# Substitutions in a nanobody against a DUF1508 domain protein

The target is a DUF1508 domain-containing protein from Bacteroidota: MGKFVITKRVNDEYQFNLKAGNGEIILTSQGYKSKSGCTNGISSVRVNSQIDSQFERKIAVNNSYYFLLKAGNGEPIGKSQMYSTKQSMEKGIDSVKENAPNAETIDETI

The starting nanobody, numbered sequentially along its chain: EVQLLESGGGLVQPGGSLRLSCAASGFIVINAAMSWVRQAPGKGPEWVSGIDFFDGKTYYADSVKGRFTISRDNSKNTLYLQMNSLRAEDTAVYYCAKHKRGGRKGDFDYRGQGTLVTVSS

A model of the two together, with the target as the first chain:
């Protein structure tokens, strides 16, 4: 079962990671100044992950593949790990679509 | 195997500048949150600067704001710390460190051997 896990960064901003059922981190958020902003970001991922056009597919300078998930306003709300192939990146996108809608939220800041 | 190799330390006069480098292998620096941490003789480690995984946002300890600049060169897989207007209190061994992905504040999973910066008149 997938999970959103909330932690704090070095600069005291809140961040979430979406984990797949195998514990793999498949999406990492921006930093949020408040927990409520972070929780809203999670809700945005649940909705936007269901819209394929909200995923931006990218190639890094070393020819690794990765994706960004964007909100309706075009703001990036999640970033994937690096993948060695386009196929594995697409499987990563499918994993986000599968896990995000119903993943429970675990708050590790408390 | 992850490795971090710092270089660029040395002896410099107050007011001088140095640029530290951290060559990374075993991971891609753009795919990690990275920091510089320093340790002065007889003192505990002090976090200096960081660069964020998500968008490359940079942040700095108050003691170095306006004088130090963290950056990275993705084509060389290298992290940098440009240190200007150096002071005697900046004397320390400087380490680059990789944050543990999904880890809590201060969770580093790798750190280099460090490079010594000595600021002396």
């Amino acid at each position: 079962m997938g999970k959103f896990v909330i932690t704090k960064r070095v600069n005291d901003e809140y961040q979430f990671n979406l984990k797949a059922g195998n514990g793999e981190i498949i999406l990492t958020s921006q930093g949020y100044k408040s927990k409520s902003g972070c929780t809203n970001g999670i809700s945005s991922v649940r909705v936007n992950s269901q819209i394929d056009s909200q995923f931006e597919r990218k190639i890094a300078v070393n020819n690794s593949y990765y994706f960004l998930l964007k909100a309706g306003n075009g703001e990036p709300i999640g970033k994937s790990q690096m993948y060695s192939t386009k196929q594995s990146m697409e499987k990563g996108i499918d994993s986000v679509k599968e896990n995000a809608p119903n993943a429970e939220t675990i708050d590790e800041t408390i | 195997e992850v490795q971090l190799l710092e270089s660029g330390g040395g002896l410099v006069q107050p007011g001088g500048s140095l640029r530290l480098s951290c060559a990374a292998s075993g991971f891609i620096v753009i795919n990690a949150a990275m920091s510089w941490v320093r340790q002065a003789p007889g003192k505990g480690p002090e976090w200096v600067s960081g660069i964020d995984f998500f968008d490359g946002k940079t942040y700095y300890a108050d003691s170095v704001k306006g004088r130090f600049t963290i950056s990275r060169d993705n084509s060389k897989n290298t992290l940098y710390l440009q240190m200007n207007s150096l002071r005697a209190e900046d004397t320390a061994v400087y380490y680059c460190a990789k944050h543990k992905r999904g880890g809590r504040k201060g969770d580093f999973d790798y750190r280099g051997q460090g490079t010594l910066v000595t600021v002396s008149s």

All structures and outcomes here are computed predictions, not experimental measurements.

## 1. Positions 53 and 106

Introduced together, F to Y at position 53 and G to Y at position 106 improve predicted binding. In CDR2, Y53 keeps the old contacts with target T28 and K79, reaches M82 and hydrogen-bonds to the S80 backbone, presumably through its hydroxyl. In CDR3, Y106 rests against target V10, which glycine only grazed. Either could explain the gain, and both carry forward.

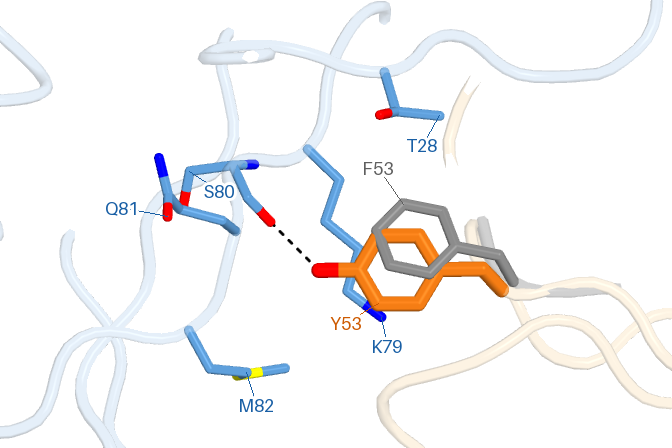
F to Y at position 53, with the old side chain gray, the new one orange, and target residues including T28, K79, S80 and M82 blue. Throughout, dashed lines are the polar contacts of just the one model drawn; a bond that most other predictions lack is treated as absent in the text.

## 2. Positions 54 and 59

The candidate with F to L at position 54 and Y to T at position 59 is a much weaker predicted binder than the best design so far. Binder F54 lies against target S29, Q30 and P76 through K79; the smaller leucine loses I77 and a backbone hydrogen bond to K79. Binder T59 hydrogen-bonds to target N11 but gives up R9. Neither substitution is kept.

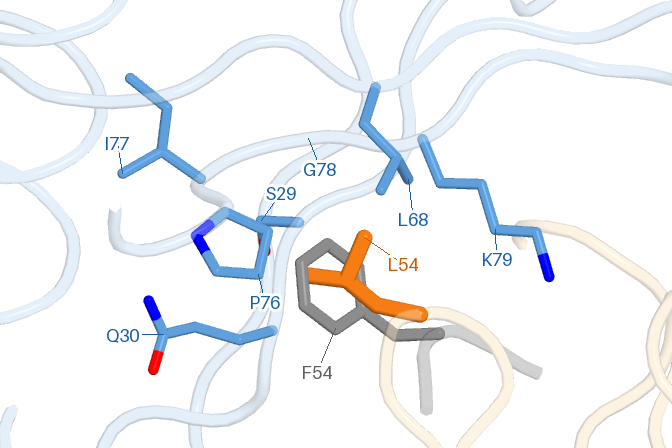
F to L at position 54, beside target S29, Q30 and P76 through K79.

## 3. Positions 54, 102 and 105

For F to S at position 54, G to F at position 102 and K to I at position 105, the takeaway is that predicted binding deteriorates sharply. No reliable pose emerges, so only the old contacts are available. Serine removes the ring that lay on target P76 through K79, and isoleucine cannot replace lysine's salt bridge to target D12. Both losses plausibly contribute.

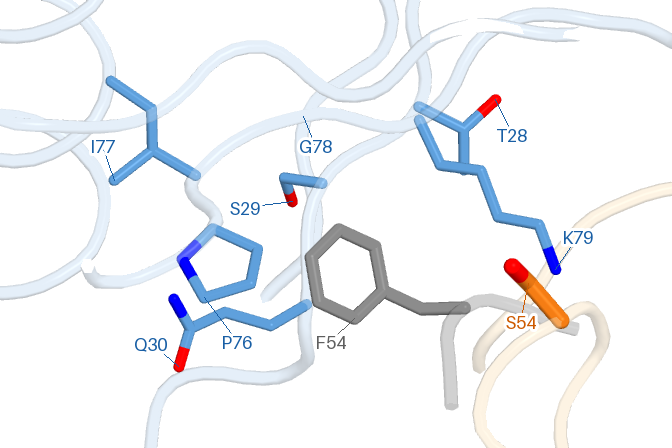
F to S at position 54, laid onto the earlier design's pose near target S29, Q30 and P76 through K79.

## 4. Positions 31 and 106

If N to P at position 31 and Y to H at position 106 are introduced, binding is expected to weaken greatly. Binder P31 still meets target M82, while H106 retains little of tyrosine's contact with target V10. Poorer hydrophobic cover may matter, as may proline's restriction of the CDR1 backbone.

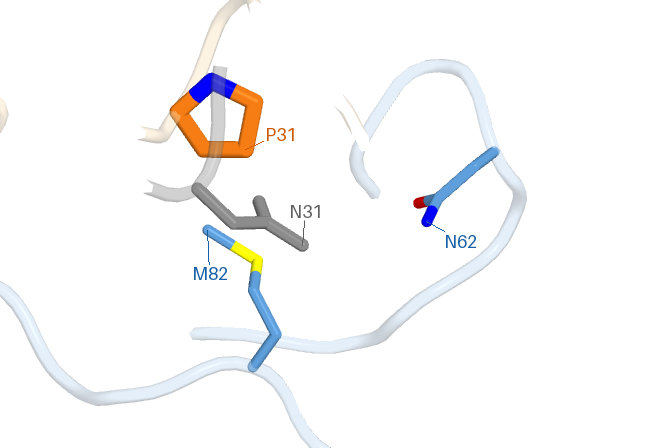
N to P at position 31, with target N62 and M82.

## 5. Position 59

On its own, Y to S at position 59 improves modelled binding. Serine stays against target N11 but gives up tyrosine's packing and hydrogen bond with R9. The contacts do not explain the gain, though a bulky side chain may fit this spot poorly. S59 joins the best design so far.

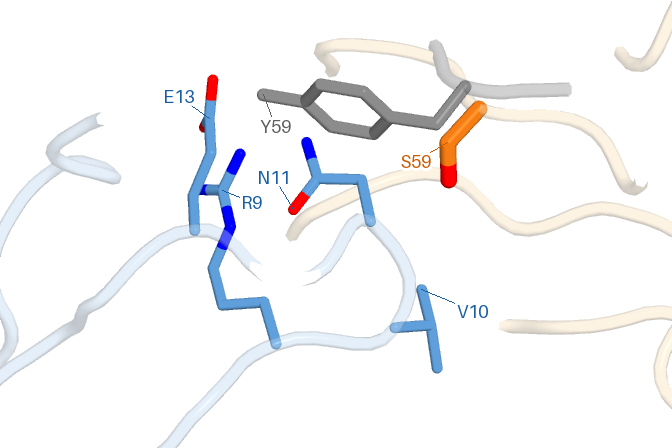
Y to S at position 59, near target R9, V10, N11 and E13.

## 6. Position 54

With F to W at position 54, the nanobody is predicted to be a far weaker binder. Tryptophan covers much the same target patch, trading Q30 for T28. However, binder Y53 loses target M82 and its backbone hydrogen bond to K79, and binder I30 leaves target V61. The larger ring seems to unseat its neighbours, so aromatic character alone is not enough.

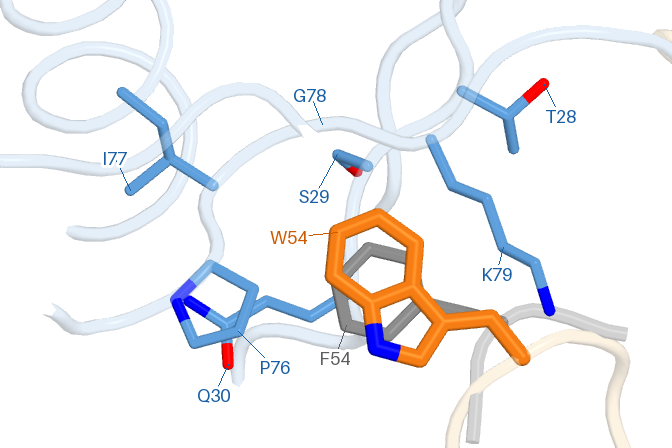
F to W at position 54, against target T28 through Q30 and P76 through K79.

## 7. Position 28

The result for I to T at position 28 is that predicted binding holds roughly steady. Packing against target N62 becomes a hydrogen bond, while binder I30 loses target V61. The target's amide apparently accepts either a polar or a nonpolar partner. The best design so far keeps I28.

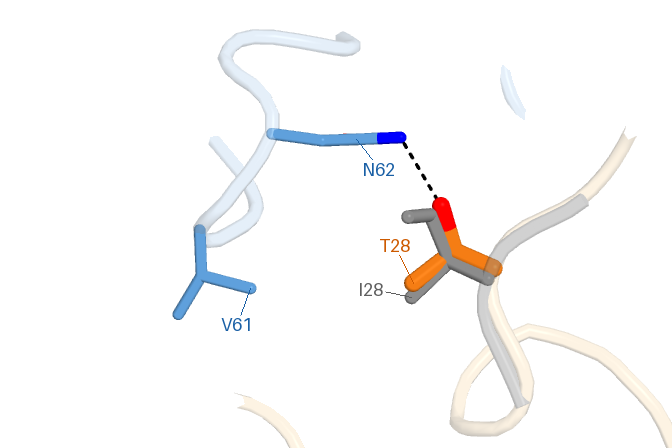
I to T at position 28, beside target V61 and N62.

## 8. Positions 52 and 57

If D to Y at position 52 and K to D at position 57 go in, binding is predicted to weaken. Salt bridges from binder D52 to target R9 and from binder K57 to target E13 disappear, and the new aspartate faces E13 with like charge. The tyrosine packs along target R9 through N11 and hydrogen-bonds to the N11 backbone, but this apparently cannot repay the lost charge pairing.

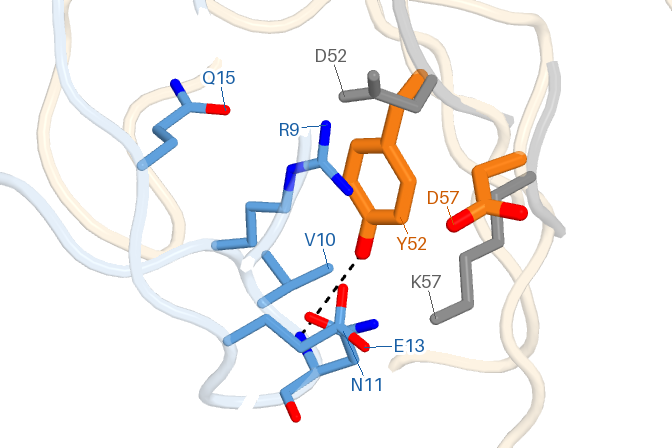
D to Y at position 52 and K to D at position 57, near target R9, N11 and E13.

## 9. Positions 29, 31 and 99

Made together, V to I at position 29, N to S at position 31 and H to Q at position 99 improve computed binding. Their own contacts explain little: as before, position 29 has no consistent target partner, 31 meets target M82 and 99 skims target V10. Binder I30, however, moves from target V61 to M82, suggesting that CDR1 settles differently. All three carry forward, with their separate contributions unknown.

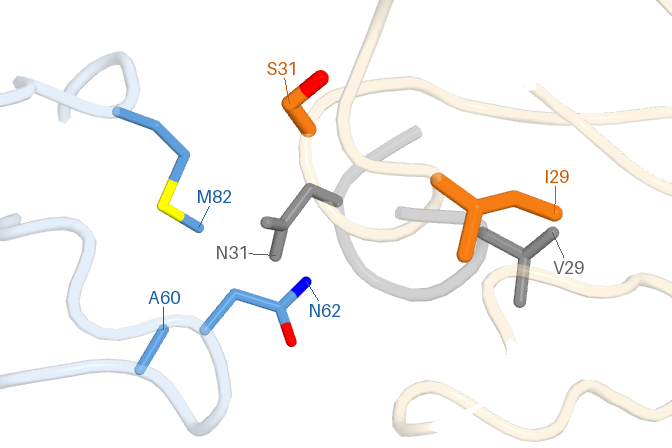
N to S at position 31 and V to I at position 29, with target A60, N62 and M82.

## 10. Positions 30, 52 and 103

The candidate carrying I to V at position 30, D to N at position 52 and G to Q at position 103 is modelled as a much weaker binder. The shorter valine loses target M82, the neutral asparagine touches target R9 without a salt bridge, and the glutamine only brushes target K8. CDR3 also seems to slip: binder K105 loses its backbone hydrogen bond with target K8, and binder Y106 leaves target V10.

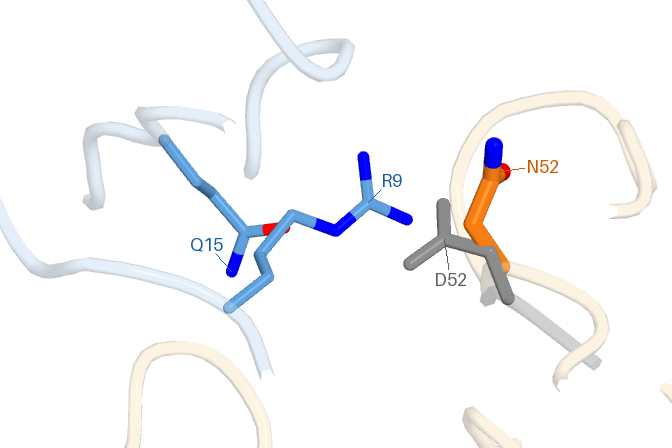
D to N at position 52, beside target R9 and Q15.

## 11. Position 53

For the reversal Y to F at position 53, predicted binding deteriorates. The ring still meets target T28 and K79, but packing on S80 and M82 goes, along with the hydrogen bond to the S80 backbone. This isolates one substitution from the first candidate and indicates that the hydroxyl is useful. Y53 stays.

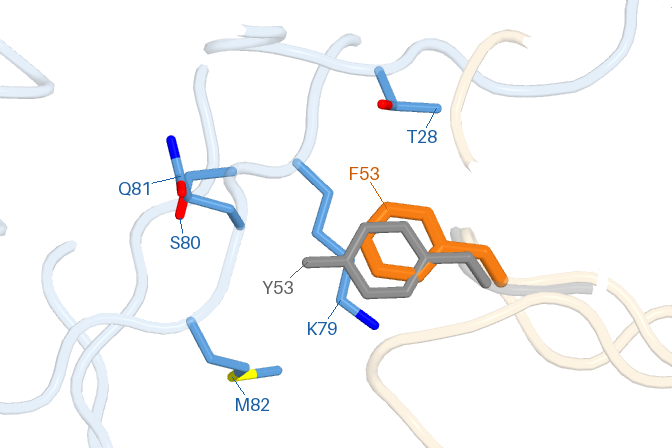
Y to F at position 53, with target T28, K79, S80 and M82.

## 12. Positions 52 and 59

If the binder takes D to E at position 52 and S to R at position 59, binding is expected to weaken. Glutamate preserves the salt bridge to target R9 but loses aspartate's packing. Arginine contacts target N11 and pairs with E13, while binder K57 loses that same partner. The new salt bridge therefore looks like a mere exchange.

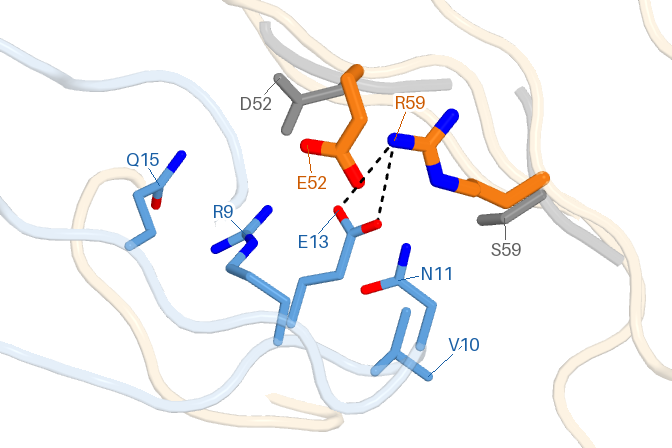
D to E at position 52 and S to R at position 59, near target R9, N11 and E13.

## 13. Positions 35 and 54

Introduced as a pair, S to L at position 35 and F to Q at position 54 severely impair predicted binding. Leucine makes fuller contact with target V10, but glutamine loses target P76, I77 and G78, a stretch probably better suited to a nonpolar ring. Binder D55 gains a salt bridge to target R9 and a hydrogen bond to the target G31 backbone, while binder K105 loses its backbone link to target K8.

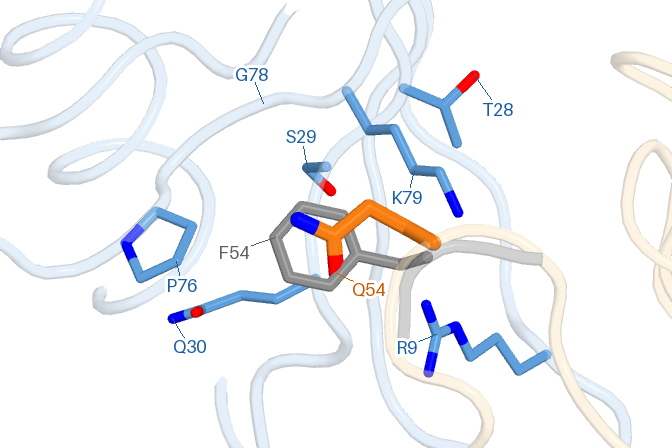
F to Q at position 54, among target T28 through Q30, P76, G78 and K79.

## 14. Positions 28, 31 and 101

With I to T at position 28, S to V at position 31 and R to T at position 101, the candidate is a far weaker predicted binder. Positions 28 and 31 still meet target N62 and M82, respectively. Binder T101 touches target I25 but loses arginine's hydrogen bond to that backbone and its reach to Q81. Binder I30, Y53 and K105 also shed contacts. Since the position 28 substitution was about neutral alone, suspicion falls on the other two.

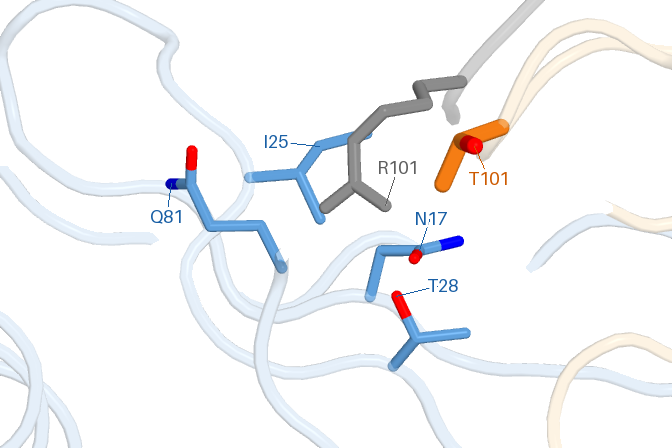
R to T at position 101, with target N17, I25, T28 and Q81.

## 15. Positions 53, 59 and 106

The verdict on Y to F at position 53, S to Y at position 59 and Y to F at position 106 is a steep fall in predicted binding. Binder F53 again loses target S80 and M82, although Y59 regains target R9 and F106 still covers target V10. The drop exceeds that for F53 alone, consistent with the earlier preference for serine at 59, though position 106 may also contribute.

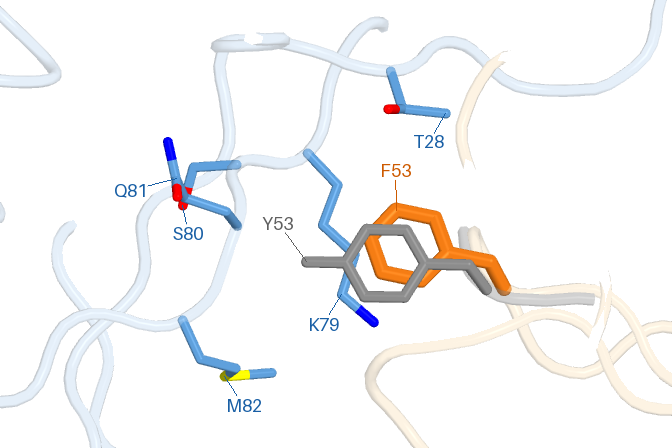
Y to F at position 53, beside target T28 and K79 through M82.

## 16. Positions 54, 57 and 101

If F to Q at position 54, K to Y at position 57 and R to L at position 101 are combined, binding is predicted to weaken drastically. The binder cannot be placed with confidence. A likely reason is the simultaneous removal of the phenyl ring, the charge that paired with target E13, and the long side chain that spanned target I25 and Q81.

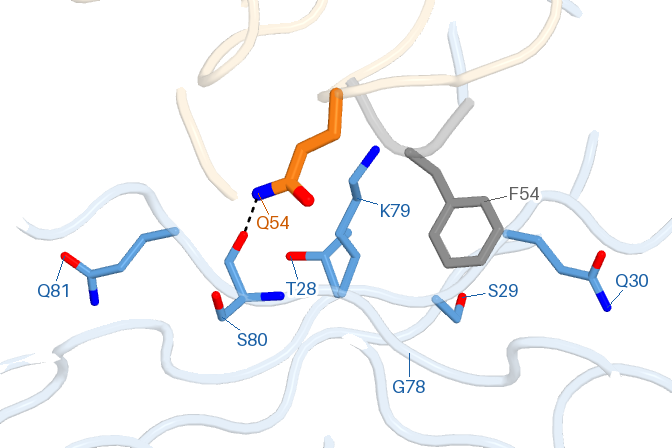
F to Q at position 54, near target T28 through Q30 and G78 through Q81.

## 17. Position 102

Introduced alone, G to R at position 102 greatly impairs modelled binding. Glycine lay lightly against target T7, N17 and I25. Arginine packs against target V5 and T7 and pairs with E108, but approaches the positive K19. Meanwhile, binder K105 loses its backbone bond with target K8, and binder Y106 loses target V10. Bulk or charge repulsion probably displaces CDR3, and G102 stays.

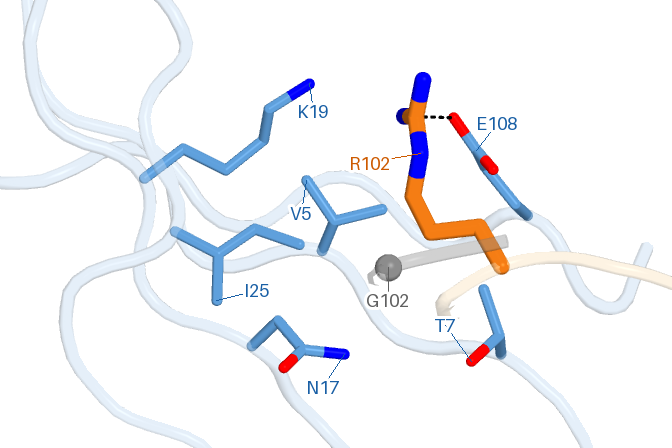
G to R at position 102, with target V5, T7, K19 and E108.

## What this target wants from a binder

The best design overall is candidate 9: EVQLLESGGGLVQPGGSLRLSCAASGFIIISAAMSWVRQAPGKGPEWVSGIDYFDGKTSYADSVKGRFTISRDNSKNTLYLQMNSLRAEDTAVYYCAKQKRGGRKYDFDYRGQGTLVTVSS

It carries the new residues I29, S31, Y53, S59, Q99 and Y106. It is predicted to bind far better than the starting nanobody, with a confidently modelled interface.

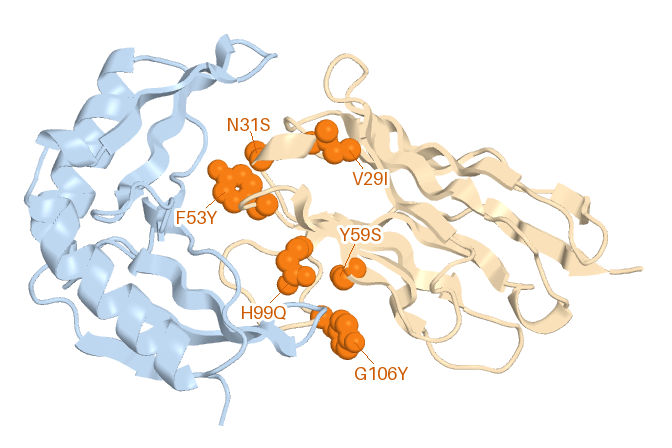
The whole final complex, with the target pale blue, the binder pale orange and side chains that differ from the start as orange spheres.

The predictions favor a closely fitted aromatic pair in CDR2. Binder position 54 wants phenylalanine against target S29, Q30 and P76 through K79; every candidate replacing it fares much worse, though only tryptophan is tested alone. Position 53 wants tyrosine, which extends the contact to target S80 and M82. Nearby, they favor aspartate at 52 facing target R9, lysine at 57 facing target E13, and a small serine at 59.

In CDR3, they favor arginine at 101 across target I25 and Q81, glycine at 102, lysine at 105 pairing with target D12 and the K8 backbone, and tyrosine at 106 over target V10. In CDR1, binder I30 and S31 meet target M82, while position 28 tolerates threonine. Many of these preferences come from combined substitutions and are correspondingly less certain.

The predictions argue against breaking the charge pairs, resizing the ring at 54, or adding bulk that gains local contacts at the expense of the backbone hydrogen bonds to target K8 and K79.